# Fitting an antibody to a strand edge and helix of HPr

A protein surface that sets an exposed strand edge beside a helix poses a mixed chemical problem. Backbone groups need hydrogen-bond partners, while hydrophobic side chains lie among acidic ones that are costly to bury. Here an antibody Fv faces such a site on the bacterial phosphocarrier protein HPr. Binding has not been measured, and all structures and outcomes come from a structure prediction model.

Target sequence: MYLEVVITNGHGLHARPAAELVERIARFDAGVQIEVGDKAASAASIMSLLALGASPGHTARITSDGPDAEEAMNAVVAVLTEDS

Starting antibody: VH: EVQLVESGGGLVQPGGSLRLSCAASGFGSLLYSYNWVRQAPGKGLEWVGEIRQKEDSVTTHYAESVKGRFTISRDDSKNSLYLQMNSLKTEDTAVYYCARLLNLKIMKASREAYPMPWGQGTTVTVSS VL: DIVMTQTPLSLSVTPGQPASISCKSSQSLVNIYGNTLLNWVLQKPGQSPQRLIYEASNRDSGVPDRFSGSGSGTDFTLKISRVEAEDVGVYYCMQNLEPLTFGQGTKLEIK

The predicted pose of the binder on its target:
């Protein structure tokens, strides 16, 4: 499952949104990868997510694979587009 | 593997009411919008309205021809989408379909096709 | 509402020959991300509608490669390179930039 989303969350993927994303994804049987510019991260790794430097207005390219791929994708999109 | 199944159609007199159902899963997802589309006998497809998730609530939109008379709702615990039709007119006679689309208010294009499943349709006849 | 205008409204085609259907929208179907939100839908006799083409030119899964979509902005074309008997039905263009609107439909028949 693959989608591209413009980040509209005013905080991007800094510490709090990144921690929330890792926690939400942990409950799903899915492998989630997020790419921003030339950088890529597993949504299971808070350190990798922080290293993306994802900011509002950036395009996130999201891949989700596994039995819970759709639910995981919904969670990623919710975090990236959450109003502050 | 998402399948949409409409039910609840029938014969009703002008001014009457009828409630259609569409069975499906995944209604709470931000990824999709769910739509009612109808087809009068021998005519083309006409959009009736939509429902989509927005944060902790839902939003609905309706065609002008049905606004104020039709209401779309859903019950996630029953995996059901509903179309409540009131003050029915003979012009409302049609086959009614439910359909799911990717919610492009929050997404860029996808590199892969996401299915656009349609139900089989349910027939509403408004006649005296 | 975005008005969708199809031409022709009816086609009669000899098997194996090409067919072409035009769709014009009353306004651009390009969203803020640069995507063209034009779809082609086929309703075969006695069946529910099914999408053939999304985002103007992309075929849905299982759609034969004899179907191709093109166009941008407000002018779109669906082409069938070689019409087969199973292609009979009514073809609709549909936009999903705003609440859905459909063209009038083009009935394709074999002569």
């Amino acid at each position: 499952m693959y989608l591209e989303v413009v980040i509209t969350n005013g905080h991007g993927l800094h510490a709090r949104p990144a921690a929330e994303l890792v926690e939400r994804i942990a409950r799903f049987d899915a492998g989630v990868q997020i790419e921003v510019g030339d950088k890529a991260a597993s949504a299971a790794s808070i350190m990798s997510l922080l290293a993306l430097g994802a900011s509002p207005g950036h395009t996130a390219r999201i891949t989700s694979d596994g039995p819970d791929a759709e639910e995981a994708m919904n969670a990623v999109v919710a975090v990236l587009t959450e109003d502050s | 593997e998402v399948q949409l199944v409409e039910s609840g159609g029938g014969l009703v007199q002008p001014g009457g009411s009828l409630r259609l159902s569409c069975a499906a899963s995944g209604f709470g997802s931000l990824l999709y919008s769910y739509n009612w589309v109808r087809q009068a006998p021998g005519k083309g497809l006409e959009w009736v309205g939509e429902i989509r998730q927005k944060e902790d609530s839902v939003t609905t939109h309706y065609a002008e021809s049905v606004k104020g008379r039709f209401t779309i709702s859903r019950d996630d615990s029953k995996n059901s989408l509903y179309l409540q039709m009131n003050s029915l007119k003979t012009e409302d006679t049609a086959v009614y379909y439910c359909a799911r689309l990717l919610n492009l208010k929050i997404m860029k294009a996808s590199r892969e096709a996401y299915p656009m499943p349609w139900g089989q349709g349910t027939t509403v006849t408004v006649s005296s | 509402d975005i008005v969708m205008t199809q031409t022709p409204l009816s086609l009669s085609v000899t098997p194996g020959q090409p067919a072409s259907i035009s769709c014009k929208s009353s306004q651009s179907l390009v969203n803020i991300y640069g995507n063209t939100l034009l779809n082609w839908v086929l309703q075969k006799p006695g069946q529910s509608p099914q999408r053939l083409i999304y985002e103007a030119s992309n075929r849905d899964s299982g759609v034969p490669d004899r179907f191709s979509g093109s166009g941008s902005g407000t002018d779109f074309t669906l082409k069938i390179s070689r019409v087969e008997a199973e292609d009979v039905g009514v073809y609709y263009c549909m936009q999903n930039l705003e609440p859905l609107t459909f063209g009038q439909g083009t009935k394709l028949e074999i002569k």

Numbering is sequential along each chain, and every substitution is in the antibody's heavy chain.

## K108Y, R111V and E112V

In CDR-H3, K108 pairs backbones with target E4 and hydrogen-bonds to target T59, R111 hydrogen-bonds to target Y2, and E112 grazes target M1 and Y2. What happens when all three lose their charge?

Predicted binding is greatly reduced from the start. The model cannot place the antibody reliably, so no single substitution can be blamed.

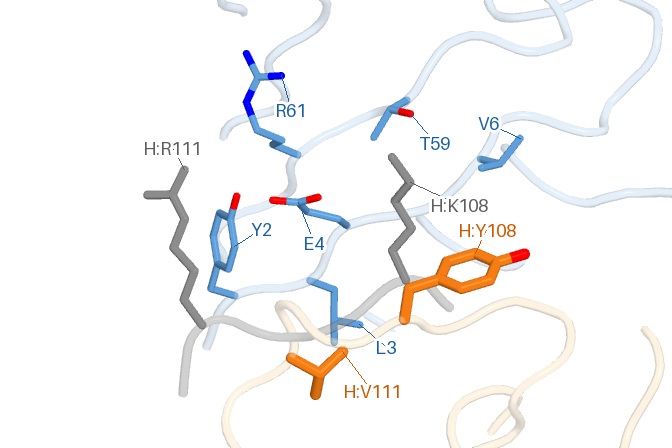
Heavy-chain K108Y and R111V near target Y2, E4 and T59, with old side chains gray, new ones orange and target residues blue. In every panel, a dashed line is a polar contact in that particular model; a bond that most other predictions lack is treated as absent in the text.

## L30V

In CDR-H1, L30 rests on target A78 and makes a backbone hydrogen bond to target N74. How does the shorter valine fare?

Predicted binding is improved, making this the best design so far. V30 keeps both contacts and adds target V77, probably because its compact branch fits closer to the helix.

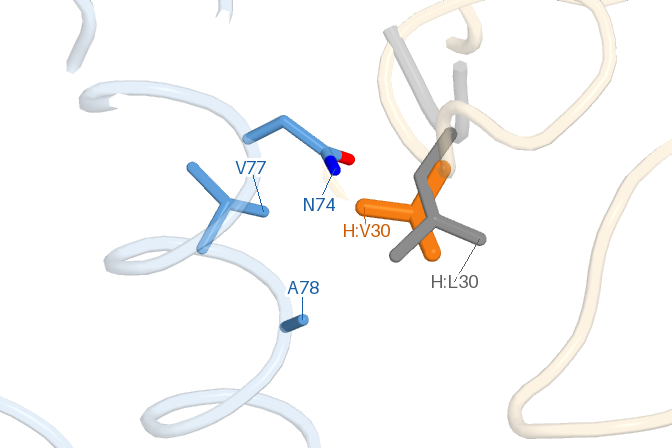
Heavy-chain L30V beside target N74, V77 and A78.

## A109G

In CDR-H3, A109 lies against target E4 and pairs with its backbone. Does the methyl group matter?

Predicted binding is essentially unchanged, and alanine stays. Glycine loses the packing but keeps the backbone bond, while heavy-chain R100 gains a salt bridge to target E70 that may compensate.

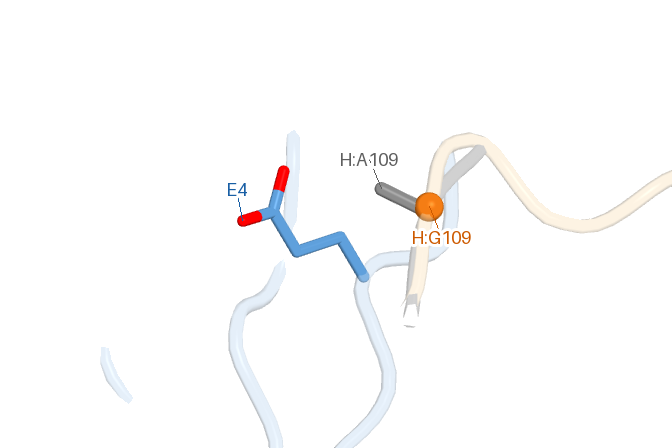
Heavy-chain A109G beside target E4.

## R100Y

R100, at the base of CDR-H3, only brushes target E70. What does tyrosine do here?

It is predicted to impair binding severely, leaving no dependable complex. Arginine may support the loop or offer useful charge near the acidic helix.

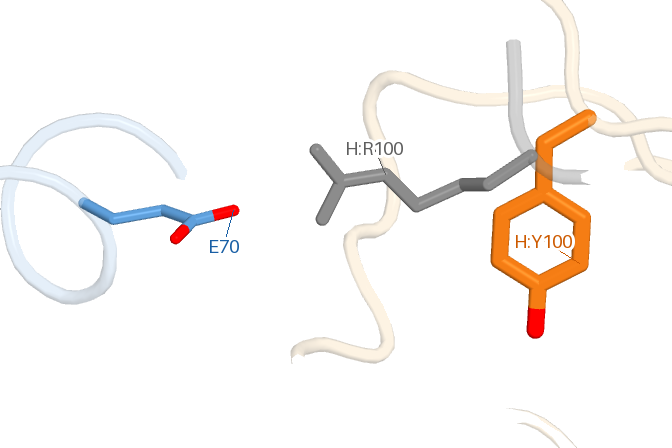
Heavy-chain R100Y near target E70.

## D56S and A113L

Neither D56 in CDR-H2 nor A113 in CDR-H3 consistently touches the target. What comes of serine and leucine in their places?

The variant is more likely to bind, by the model, and becomes the best design so far. L113 reaches target M1 and E70, and S56 grazes target E82. Added packing and less negative charge could both contribute.

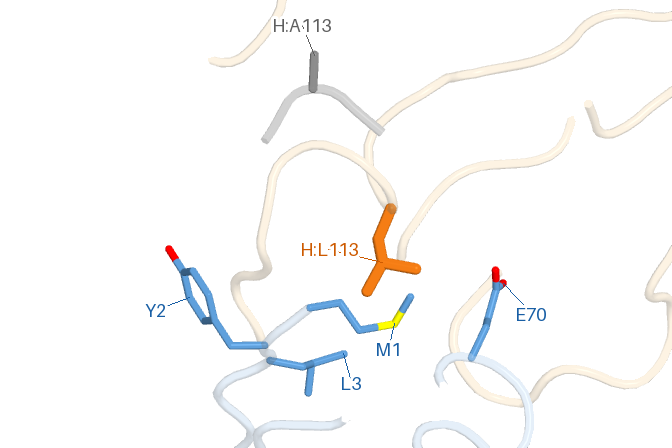
Heavy-chain A113L near target M1, L3 and E70, with the old binder laid onto the new pose.

## S57K, K108R and A109D

S57 in CDR-H2 skims target D83, K108 now holds target E4 by both backbone bond and salt bridge, and A109 touches target L3. How does the site respond to these charged replacements?

Predicted binding is sharply reduced. The antibody shifts, K57 and R108 find no lasting partner, and D109 only grazes target Y2. Repulsion between the new aspartate and target E4 is one possible cause.

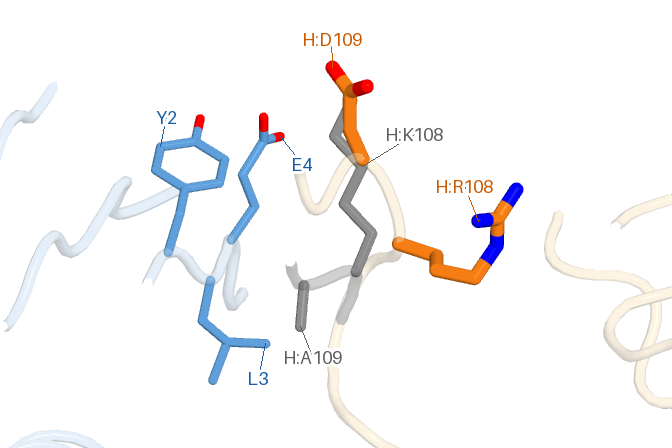
Heavy-chain K108R and A109D near target Y2, L3 and E4.

## I106F and S110V

Along CDR-H3, I106 touches target V5 and pairs backbones with target V6, while S110 hydrogen-bonds to the backbone of target Y2. What follows from bulkier hydrophobic side chains?

The variant is far less likely to bind, by the model, which settles on no clear arrangement. Valine lacks serine's hydroxyl, and phenylalanine may crowd the strand.

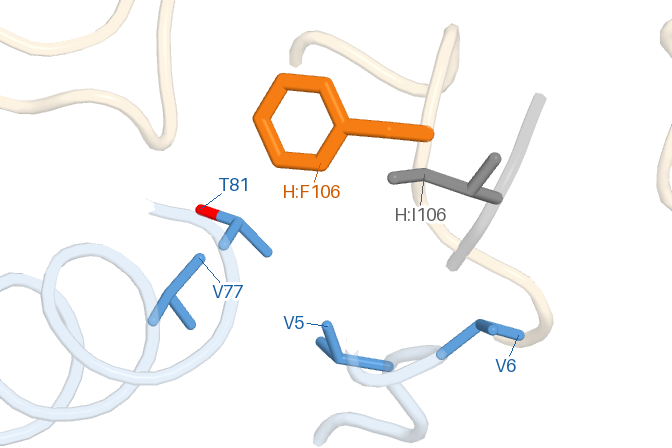
Heavy-chain I106F near target V5, V6, V77 and T81.

## V30I, E55D and S57I

V30 sits on target V77 and A78, E55 in CDR-H2 forms a salt bridge with target R24, and S57 skims target D83. How much do two conservative substitutions and an isoleucine at 57 matter?

Together they greatly reduce predicted binding. I30 keeps valine's contacts, but D55 and I57 do not engage the target. Aspartate may be too short to reach target R24.

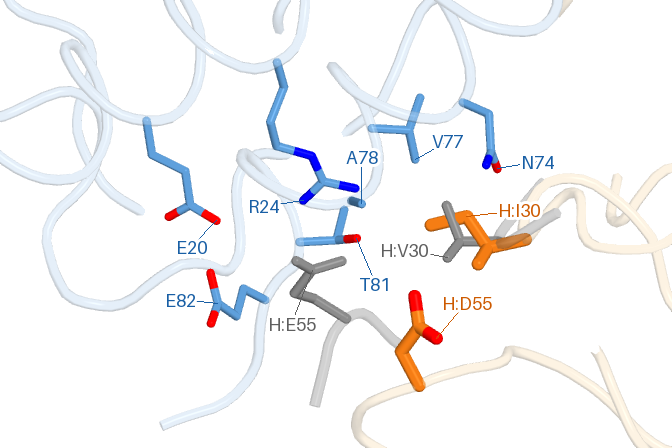
Heavy-chain V30I and E55D near target R24, V77 and A78.

## Y32R, S56Y and S110R

Y32 in CDR-H1 hydrogen-bonds to target E70, S56 grazes target E82, and S110 bonds to the backbone of target Y2. What do two arginines and a tyrosine bring to this acidic target?

Predicted binding falls steeply, with no trustworthy complex to inspect. Extra positive charge may be a poor replacement for well-placed hydroxyls.

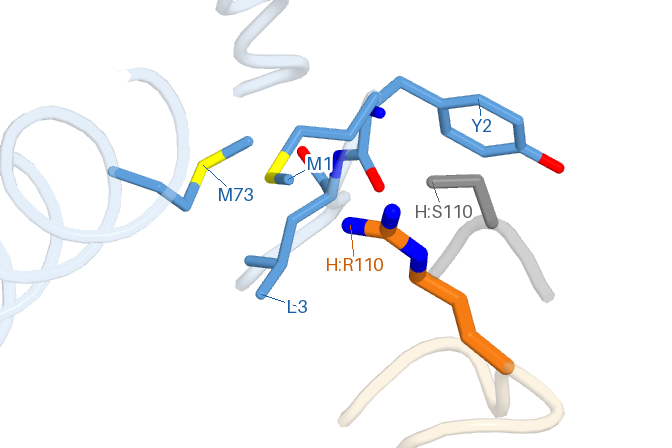
Heavy-chain S110R near target M1, Y2 and L3, with the variant laid onto the earlier design's pose.

## G28K

G28 in CDR-H1 makes glancing contact with target N74. What does a lysine side chain change?

Predicted binding stays about the same, so the variant is set aside. The lysine finds no consistent partner and probably remains in solvent.

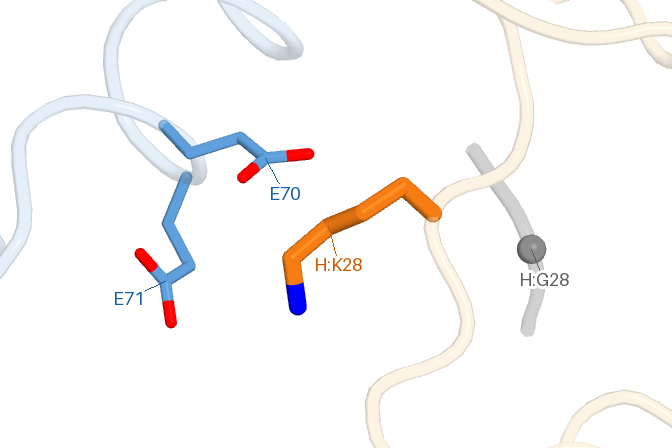
Heavy-chain G28K near target E70 and E71, with the old binder laid onto the new pose.

## K108H and E112Y

K108 forms its salt bridge with target E4, and E112 leans on target M1. How do rings serve at these positions?

They are predicted to impair binding greatly. Y112 still touches target M1, and H108 keeps the backbone bond but loses the salt bridge. That loss may contribute, as may the release of heavy-chain I106 from target V5 and V6.

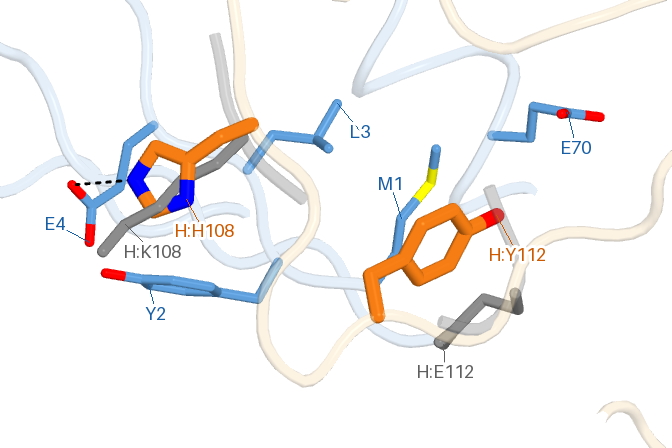
Heavy-chain K108H and E112Y near target M1 and E4.

## G28K, M107I and P115K

G28 grazes target N74. In CDR-H3, M107 lies on target L3 and V5, while P115 has no regular contact. What happens when all three change?

Predicted binding is improved, and this becomes the best design so far. I107 pairs backbones with target E4 and touches target E4 and V5. K28 now meets target E70 and E71, K115 stays unengaged, and heavy-chain K105 gains a hydrogen bond to target T81. Isoleucine's preference for strands may help, as may the added positive charge, but their shares cannot be separated.

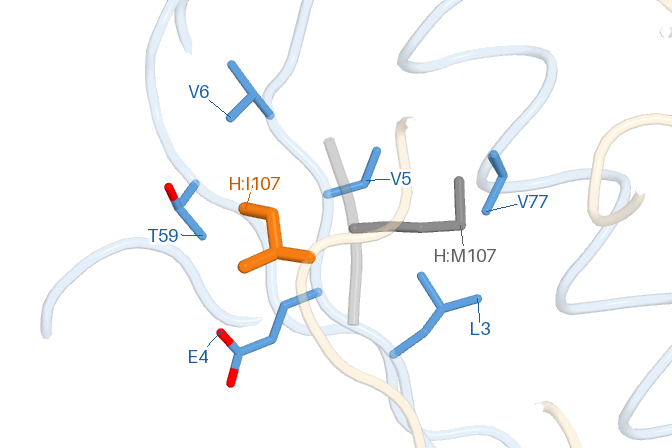
Heavy-chain M107I near target L3, E4 and V5.

## E112W

E112 touches only target M1. What does a large indole ring do there?

Predicted binding is reduced. W112 spreads over target M1, L3, E70 and M73, but the antibody shifts and heavy-chain K105 leaves target T81. The local gain seems to cost fit elsewhere.

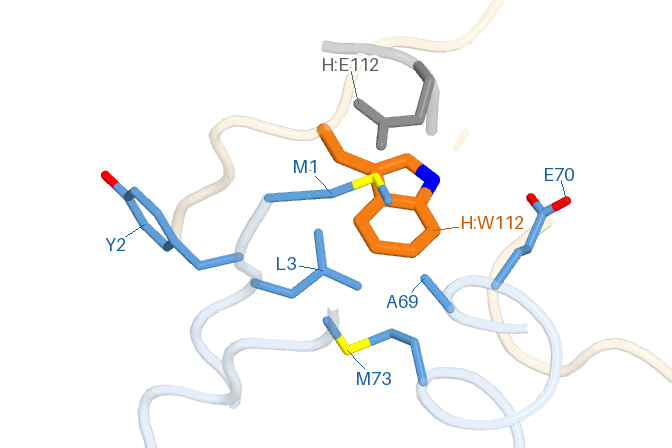
Heavy-chain E112W near target M1, L3, E70 and M73, with the old binder laid onto the new pose.

## R100I and L113Q

R100 brushes target E70, and L113 nestles against target L3 and E70. What if the first turns hydrophobic and the second polar?

The model makes binding much less likely. I100 has no stable contact, and Q113 touches only target M1. Lost hydrophobic packing may matter, though R100Y suggests that removing the arginine could be costly by itself.

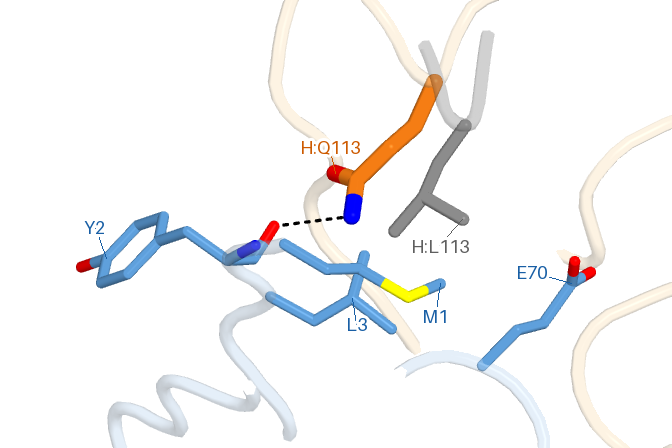
Heavy-chain L113Q near target M1, L3 and E70.

## S29L and Y32P

S29 skims target N74, and Y32 hydrogen-bonds to target E70. How does CDR-H1 take leucine and proline?

Predicted binding is strongly reduced. Neither new residue engages the target, and heavy-chain V30 loses target V77 and A78. Proline may distort the loop as well as remove the hydrogen bond.

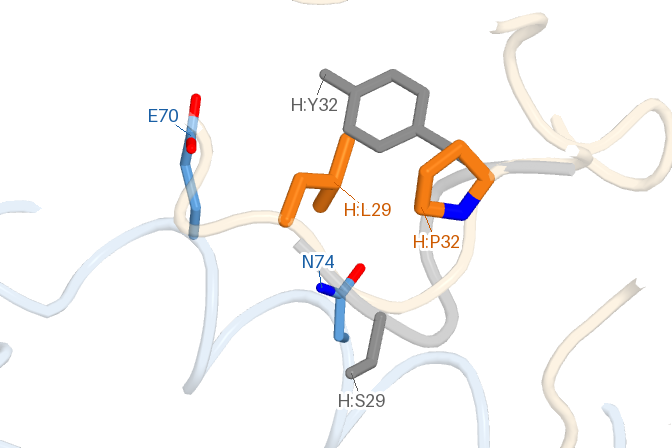
Heavy-chain S29L and Y32P near target E70 and N74, with the old binder laid onto the new pose.

## K54Q, I107K and A109W

K54 in CDR-H2 has no regular contact, I107 rests on target E4 and V5, and A109 touches target L3. What do glutamine, lysine and tryptophan change?

They are predicted to impair binding severely. K107 gains a hydrogen bond to target T59 but leaves target V5, and W109 merely grazes target Y2 and L3. Poorer hydrophobic fit along the strand is a plausible reason.

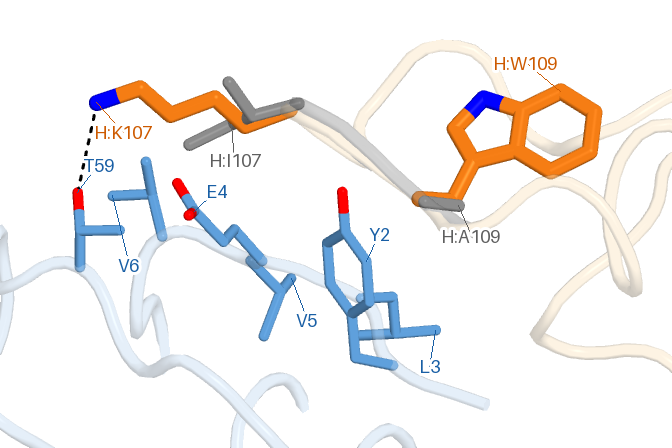
Heavy-chain I107K and A109W near target L3, E4, V5 and T59.

## S29T, I106V and S110D

S29 skims target N74, I106 now touches target L3, and S110 bonds to the backbone of target Y2. What is the effect of these modest changes in size?

Predicted binding is greatly reduced. T29 loses its faint contact, yet V106 and D110 keep theirs, so local contacts explain little. Aspartate's charge, or the lost bond between heavy-chain K105 and target T81, may be responsible.

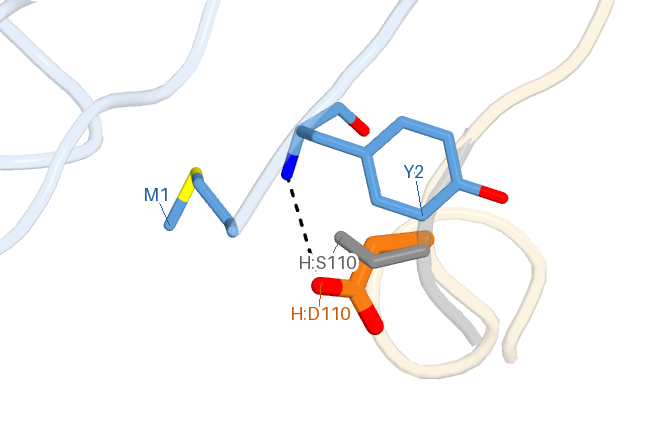
Heavy-chain S110D beside target M1 and Y2.

## V30Y, L31Y and E112P

V30 and L31 together cover target M73, N74, V77 and A78, while E112 touches target M1. How do two tyrosines and a proline compare?

The variant is less likely to bind, by the model. Y31 reaches target L3, but neither tyrosine touches target V77, and P112 loses target M1. The rings may be too large to sit snugly on the helix.

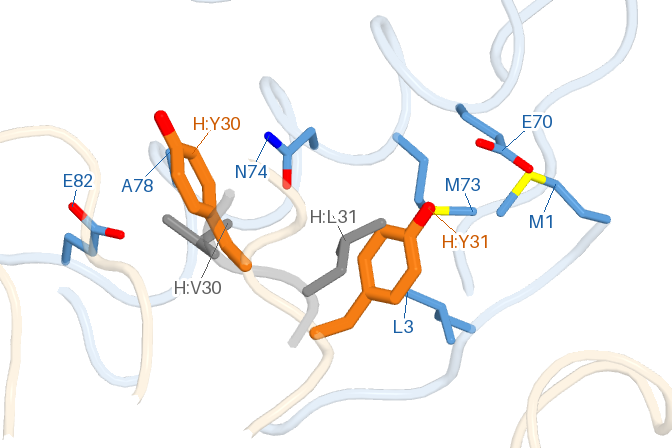
Heavy-chain V30Y and L31Y near target L3, M73, N74 and A78.

## What the predictions favor

The best design overall carries heavy-chain G28K, L30V, D56S, M107I, A113L and P115K, and its predicted binding is greatly improved over the start.

Its sequence: VH: EVQLVESGGGLVQPGGSLRLSCAASGFKSVLYSYNWVRQAPGKGLEWVGEIRQKESSVTTHYAESVKGRFTISRDDSKNSLYLQMNSLKTEDTAVYYCARLLNLKIIKASRELYKMPWGQGTTVTVSS VL: DIVMTQTPLSLSVTPGQPASISCKSSQSLVNIYGNTLLNWVLQKPGQSPQRLIYEASNRDSGVPDRFSGSGSGTDFTLKISRVEAEDVGVYYCMQNLEPLTFGQGTKLEIK

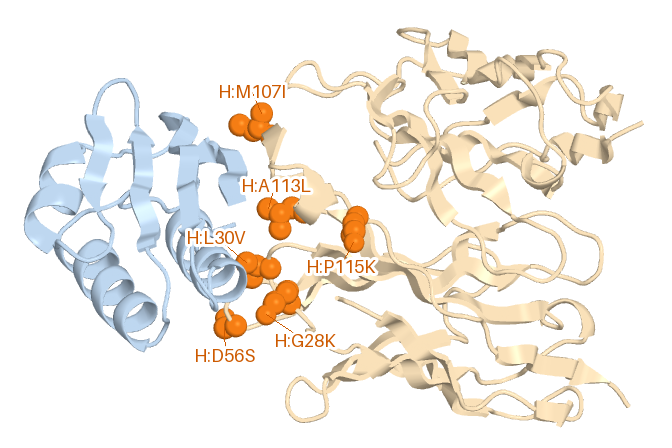
The final complex, with the target pale blue, the binder pale orange and side chains that differ from the start as orange spheres.

Along the target's strand, the predictions favor a CDR-H3 whose I107, K108 and S110 pair backbones with target E4 and Y2. Aliphatic side chains at heavy-chain 106, 107 and 113 cover target L3 and V5, and light-chain Y33 touches target V6. The loop does best with lysine at 108, a small residue at 109 and serine at 110.

On the helices, the model favors aliphatic heavy-chain V30 and L31 around target V77. Polar heavy-chain partners surround them: Y32 for target E70, K105 for target T81, and E55, long enough to reach target R24. Heavy-chain R100 is worth keeping despite its faint contact.

The predictions disfavor tryptophan at heavy-chain 112, even though it touches more of the target. They also count against rings or aspartates within heavy-chain 106 to 110, tyrosines at 30 and 31, and proline at 32, though these warnings are less certain because each comes from combined substitutions.